Substitutions in a minibinder against ribosomal protein bL9c

The target is bL9c from Ceramiales red algae, a protein of the chloroplast ribosome's large subunit. The site spans several strands, neighboring helices and the C-terminal tail, mixing hydrophobic side chains with lysines.

Target sequence: MVKKKIEVILKKDCANIGNKNKLIKVNRGYAFNYLIPNEIAEIATKNKIKHLNMFQIIQENKLQDNQIKAEQLENNLKKIKKITVFKKVGDENYIFGNINEKDIIERILKFTGIKLNKKQIKIPSIKQIGSFQIEINLFDNKFCQLKLNIIPINI

Starting binder: GEKEELKKRLKKLAKQLLNDPEDQDEAVEYFIKVISNKKEVTPKRRKRIKEIAKILFELSDEEAEKFVNYYVSLKQ

Modelled complex:
Amino acid sequence: MVKKKIEVILKKDCANIGNKNKLIKVNRGYAFNYLIPNEIAEIATKNKIKHLNMFQIIQENKLQDNQIKAEQLENNLKKIKKITVFKKVGDENYIFGNINEKDIIERILKFTGIKLNKKQIKIPSIKQIGSFQIEINLFDNKFCQLKLNIIPINI
Amino acid sequence: GEKEELKKRLKKLAKQLLNDPEDQDEAVEYFIKVISNKKEVTPKRRKRIKEIAKILFELSDEEAEKFVNYYVSLKQ
Repeated sequence: MVKKKIEVILKKDCANIGNKNKLIKVNRGYAFNYLIPNEIAEIATKNKIKHLNMFQIIQENKLQDNQIKAEQLENNLKKIKKITVFKKVGDENYIFGNINEKDIIERILKFTGIKLNKKQIKIPSIKQIGSFQIEINLFDNKFCQLKLNIIPINI
Repeated sequence: GEKEELKKRLKKLAKQLLNDPEDQDEAVEYFIKVISNKKEVTPKRRKRIKEIAKILFELSDEEAEKFVNYYVSLKQ
């Protein structure tokens, strides 16, 4: 007798089977005698499968778009290599105010035409003039490092 | 004039030290203003100028000391 398989959607994370909401093919007996009665899975109707496939395609397209954006951003950032921010300084080369993501976003926008979100920028605590490294998130958890020079606007 | 000669010297130095033309221009424009400024060069101001030279011309501490001695001391 040929063992028939059916498609079910997991209702819970289940070790060795898969995560919640995953579509899996299982033996019919396993589904009807164990998974479904114990509320571990449900029958995957044709409409539910269609919805899951559509959602997956949308997520894949978003991921691809983000990868293209990250590559474009990286290429533009490589052209500048560094940015310089001018700040008013006081005693012992301490700057007035703080360096925040806004200062860096405005400078990068001016040079590249690309407006970054402040969540994309990680800066160290900067209190004096100097040369520092900052990180730019290129989407999809890729990072690019950029040199940041803090120079007095007037000596 | 004297300012034009300073600019020529700084441009030559920037071309030898820095690869990016924009970095060269940034360093030259900044230091023309600093060196042409007739403000008194206190030890504190001299130290600050040295640190900026290390940043903008990418100089070592020893190279920055020579830079300040030549360009800032001539001003005095």

Structures and binding effects alike are computed estimates, and none has been tested by experiment. All substitutions are in the 76-residue helical binder, and every residue cited with a number above 76 belongs to the target. Each step is compared with the working design, the best so far.

1. D23->K and E26->Q replace two helix 2 acids that form salt bridges with target K82. The calculation disfavors the pair. No reliable binding pose emerges, possibly because a positive charge now faces a lysine that has lost both partners.

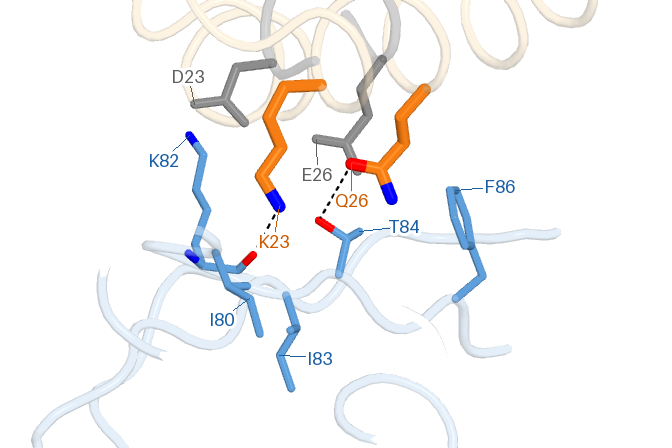
D23->K and E26->Q near target K82 and T84, with old side chains gray, new ones orange and target residues blue. Dashes in these pictures mark polar contacts in a single prediction; the text counts only contacts that most of the models share.

2. E51->M and I52->L alter helix 3, where E51 grazes target I129 and I52 rests on I151, P152 and I155. By the model, this variant is less likely to bind. Its placement is uncertain; leucine's different branching may fit the hydrophobic patch poorly, though methionine could also contribute.

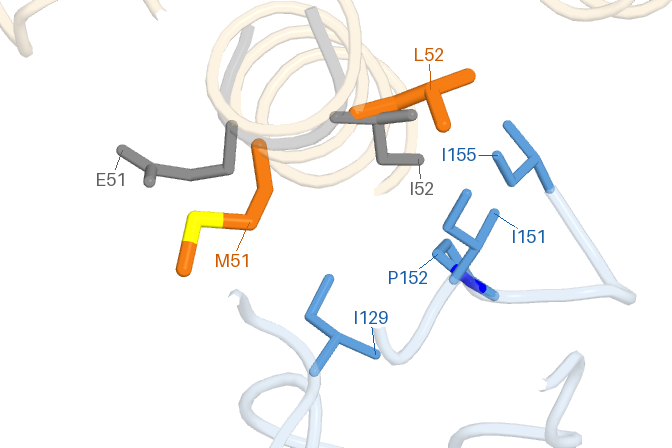
E51->M and I52->L beside target I129, I151, P152 and I155.

3. Y30->W and K44->E replace a tyrosine that lies against target F86, I151 and I155 and hydrogen-bonds to the P152 backbone, and a lysine paired with D91. Binding becomes less likely in the model. No dependable pose remains, perhaps because tryptophan crowds the patch or glutamate repels D91.

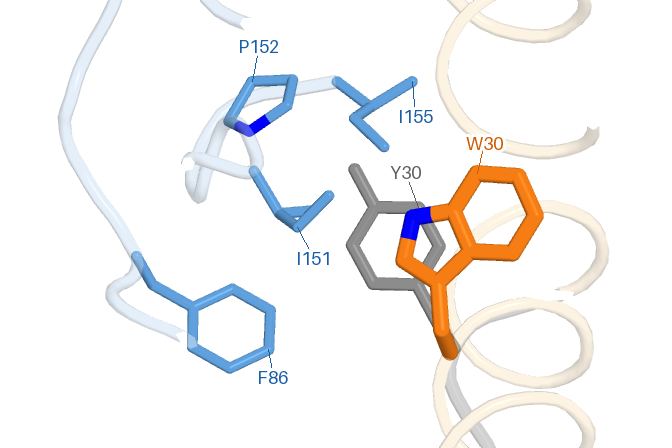
Y30->W among target F86, I151, P152 and I155.

4. R48->H and I49->W change two residues touching target I155, with R48 also hydrogen-bonding to N93 and the G90 backbone. The result is disfavored by the calculation. The binder finds no clear position; histidine may lack reach, or tryptophan may be too bulky.

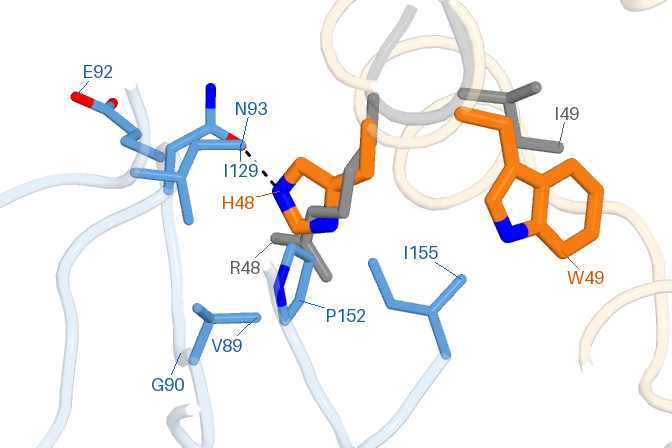
R48->H and I49->W near target G90, N93 and I155.

5. D23->Q removes a salt bridge to target K82, and V34->I enlarges a residue that only brushes I155. The calculation strongly favors the pair, and both enter the working design. Q23 hydrogen-bonds to the K82 backbone and contacts F111, while I34 packs against I155. Binder E26 shifts from K82 and T84 to F86 and R107, and N19 meets K81. Helix 2 appears better seated, through either substitution or both.

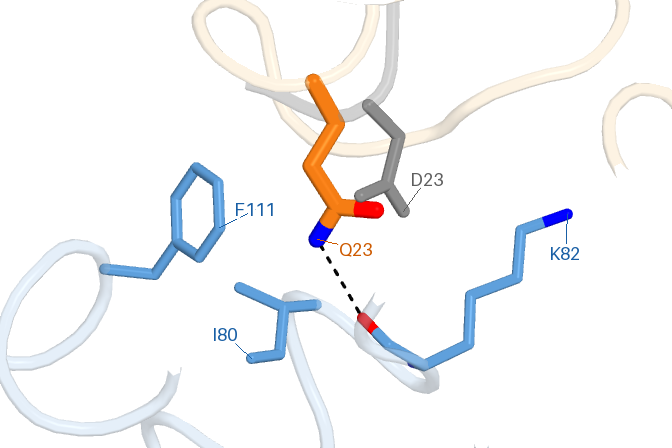
D23->Q near target I80, K82 and F111, with the old binder overlaid on the new pose.

6. E22->S shortens a side chain lying on target F111, and Y30->F removes the hydroxyl bonded to the P152 backbone. The model rates binding less likely. S22 retains F111 and F30 retains F86 and I151, but the P152 bond disappears, as does binder R48's bond to N93. These polar losses may account for the decline.

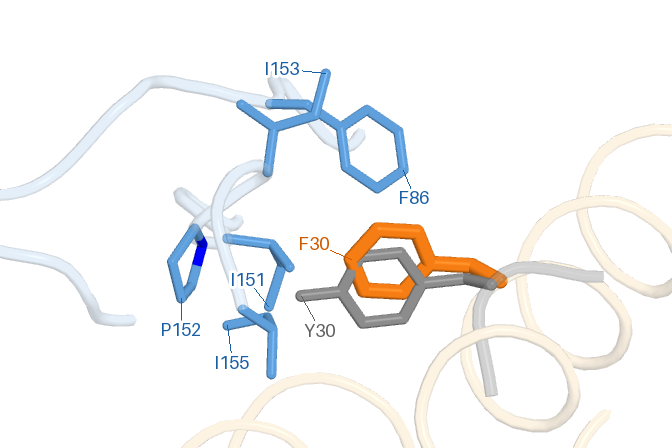
Y30->F beside target F86, I151 and P152.

7. E22->D and Q23->S shorten two residues touching target F111, of which Q23 also bonds to the K82 backbone. This variant is much less likely to bind, by the model. Neither new residue holds a steady contact, suggesting that they cannot span the gap.

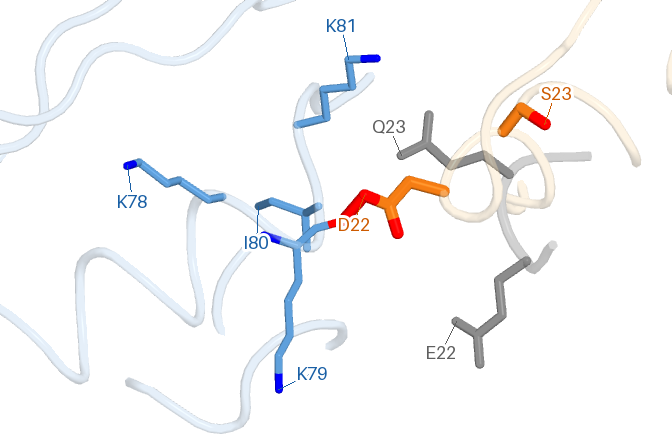
E22->D and Q23->S near target K78, K79, I80 and K81, with the old binder overlaid on the new pose.

8. I34->Q and R45->I both face target I155, which I34 packs against and R45 scarcely reaches. The calculation is essentially indifferent, and neither is kept. Q34 preserves the packing and adds a hydrogen bond to the I155 backbone, while I45 stays peripheral. Position 34 apparently accepts a polar side chain of sufficient length.

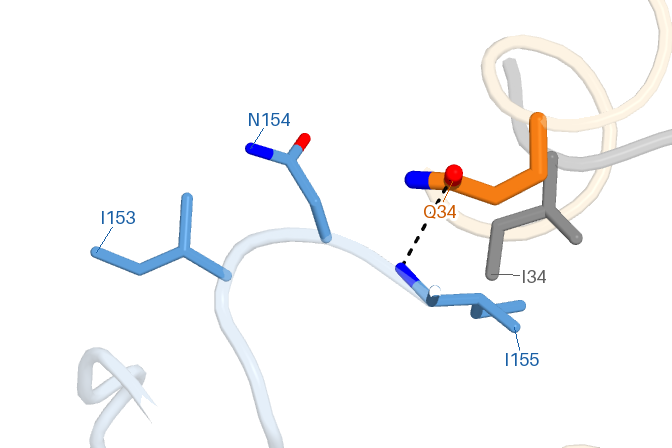
I34->Q beside target I153, N154 and I155.

9. R48->S and I55->S truncate the arginine bonded to target G90 and N93 and the isoleucine covering I129, G130, N149 and I151. The pair is strongly disfavored by the calculation. No reliable pose is found, plausibly because two small polar residues strip helix 3 of much of its packing surface.

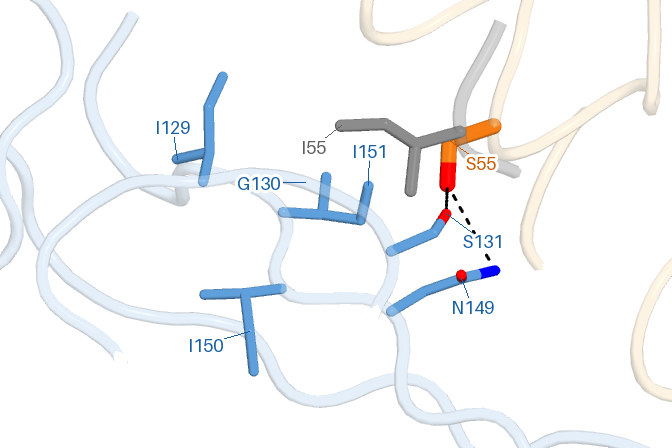
I55->S among target I129, G130, N149 and I151.

10. N19->W and E58->Y put aromatic rings in loops, where N19 touches target K81 and E58 pairs with K82 and K147. Modeled binding becomes far less likely. The complex is poorly defined; lost charge pairing, added bulk or both could be responsible.

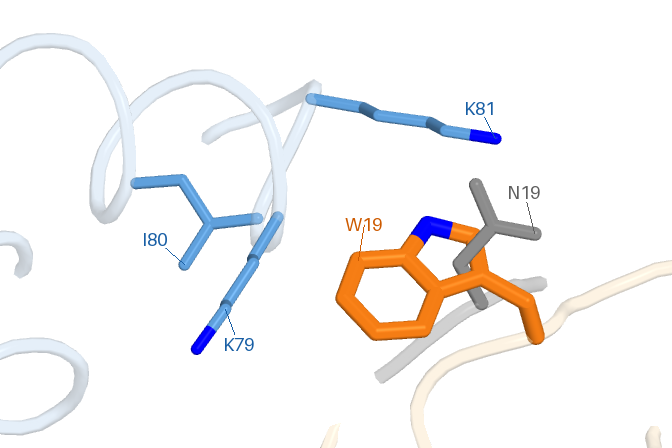
N19->W near target K79, I80 and K81.

11. E22->I replaces an acid resting on target F111, and R48->E reverses the charge of the residue bonded to G90 and N93. The calculation strongly disfavors this combination. I22 contacts K110 and F111, E48 keeps only I155, and binder E26 loses F86 and a salt bridge to K110. The cost may come from disturbing helix 2, from losing the arginine's bonds, or from both.

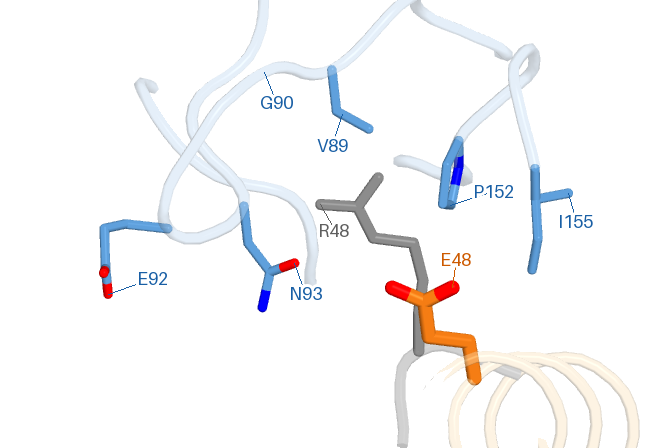
R48->E near target G90, N93 and I155.

12. Q23->L removes the amide bonded to the target K82 backbone, and I34->T shrinks a residue packed against I155. By the model, the binder is less likely to bind. L23 touches K82 but cannot form that bond and leaves F111, while T34 hardly reaches I155. Both positions changed in step 5 thus lose contacts, a likely cause.

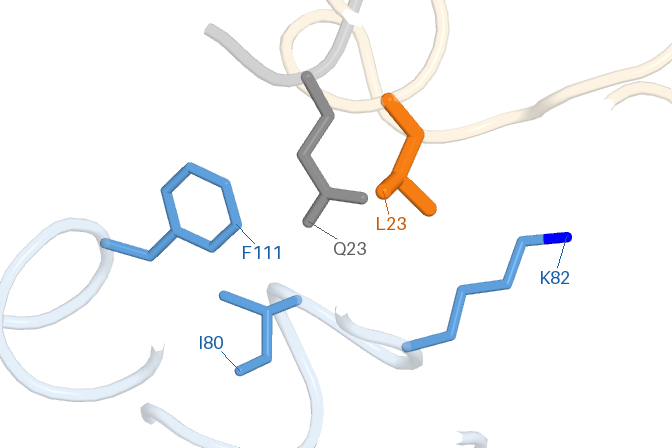
Q23->L beside target I80, K82 and F111.

13. L17->Q and L18->F alter the end of helix 1 and the following loop, where L17 has no lasting contact and L18 skims target K82. The calculation favors them, and both join the working design. Q17 hydrogen-bonds to K82 through backbone and side chain, F18 packs against the same lysine, and binder Y30 regains I155. The pair probably suits lysine's combination of polar tip and hydrocarbon stem.

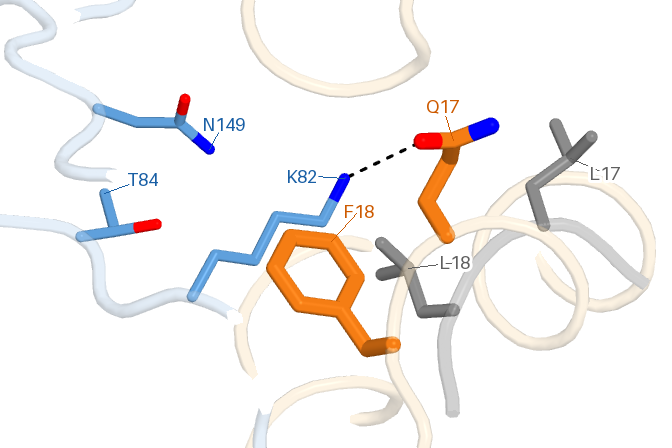
L17->Q and L18->F near target K82, T84 and N149.

14. R48->E and I52->T replace the arginine bonded to target G90 and N93 and an isoleucine now touching only P152. Predicted binding is about unchanged, so the working design stands. E48 and binder I49 contact I155, and T52 meets I151, P152 and I155. This packing may offset the lost bonds, suggesting that charge reversal alone need not explain step 11.

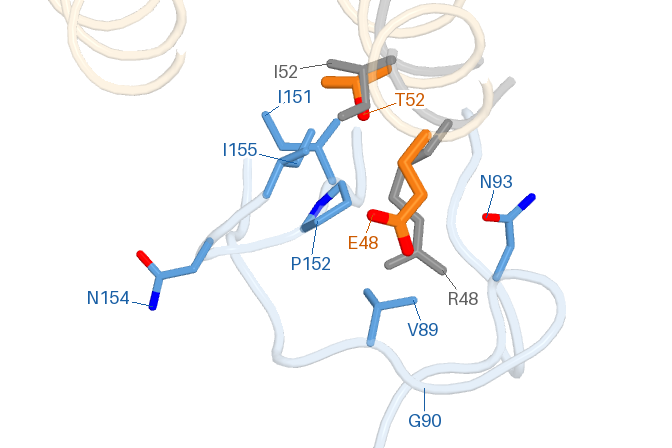
R48->E and I52->T near target G90, N93, P152 and I155.

15. E22->P removes an acid that pairs with target K110 and touches F111, while S73->A changes a helix 4 residue without steady contact. The model finds binding about as likely as before, and neither is adopted. P22 still meets F111 and A73 stays unengaged, so this salt bridge seems dispensable.

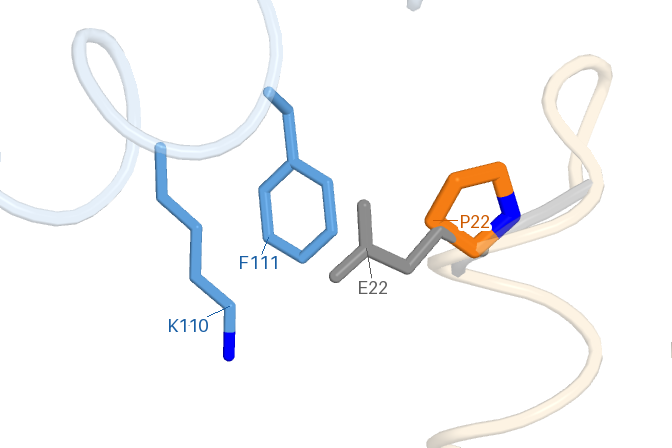
E22->P beside target K110 and F111.

16. I49->L and I52->T modify helix 3, where I49 makes no persistent contact and I52 touches target P152. The pair is neither favored nor disfavored by the calculation and is set aside. Both new residues reach I155, and T52 also contacts I151 and P152. Binder R45 replaces K39 in bonding to the I155 backbone. The added contacts bring no evident gain.

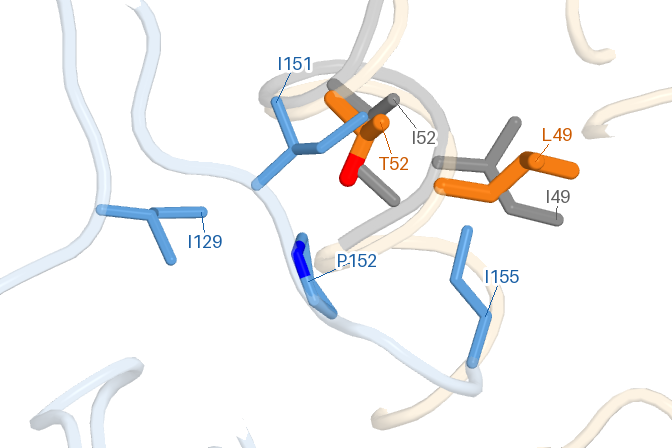
I49->L and I52->T near target I151, P152 and I155.

17. E22->M and Q23->K replace the acid paired with target K110 and the amide bonded to the K82 backbone. Binding is far less likely, by the model. Both keep F111, and K23 bonds to the I80 and K82 backbones, but binder Q17 loses its backbone bond to K82 and N19 leaves K81. Extra positive charge among the target's lysines may displace this loop.

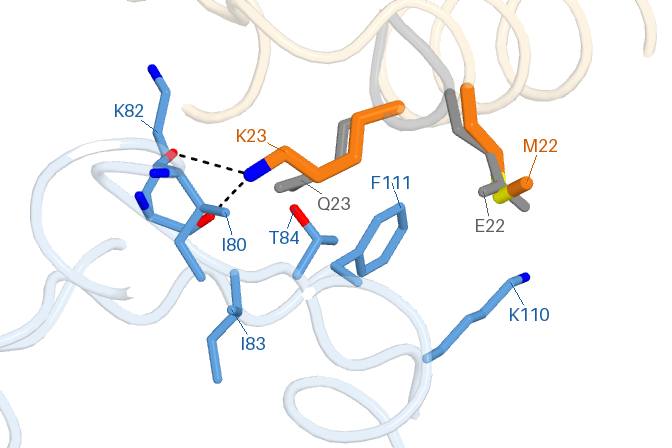
E22->M and Q23->K near target I80, K82, K110 and F111.

18. F18->A removes the ring against target K82, and Y30->F removes the hydroxyl bonded to P152. The calculation disfavors the variant. A18 only grazes I80 and K82, binder Q17 loses its backbone bond, and F30 keeps F86 and I151 but loses P152 and I155. Either set of losses could explain the result.

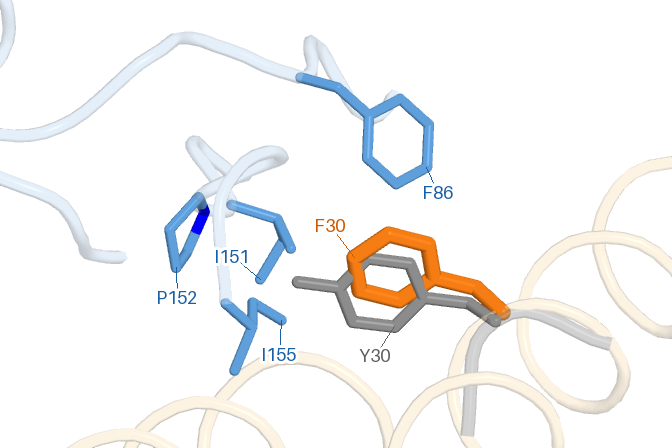
Y30->F among target F86, I151, P152 and I155.

The best design comes from step 13 and carries L17->Q, L18->F, D23->Q and V34->I. By the model, it is far more likely to bind than the starting binder, and its interface is predicted with confidence.

Final binder: GEKEELKKRLKKLAKQQFNDPEQQDEAVEYFIKIISNKKEVTPKRRKRIKEIAKILFELSDEEAEKFVNYYVSLKQ

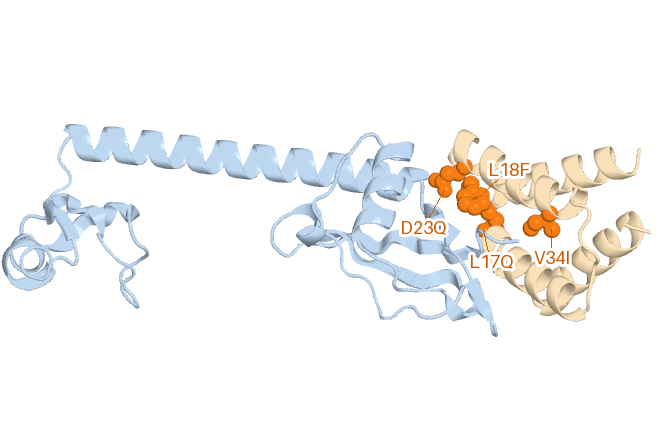
The final complex, with the target pale blue, the binder pale orange and side chains that differ from the start as orange spheres.

The predictions favor surrounding target K82 with glutamines at binder positions 17 and 23 and an aromatic ring at 18. They also favor keeping E26 near target R107 and K110, E58 near K82 and K147, and K44 opposite D91. On the hydrophobic surface around F86, I151 and I155, the preferred set is tyrosine with its hydroxyl at 30, isoleucine or glutamine at 34, and isoleucine at 55. Proline at 22 and threonine at 52 appear tolerated, and R48 is replaced without cost only alongside T52.

Disfavored designs include those with lysine at 23, shortened side chains at 18, 23 or 55, or tryptophan at 19, 30 or 49. Because every step changes two residues, these preferences for individual positions remain inferences.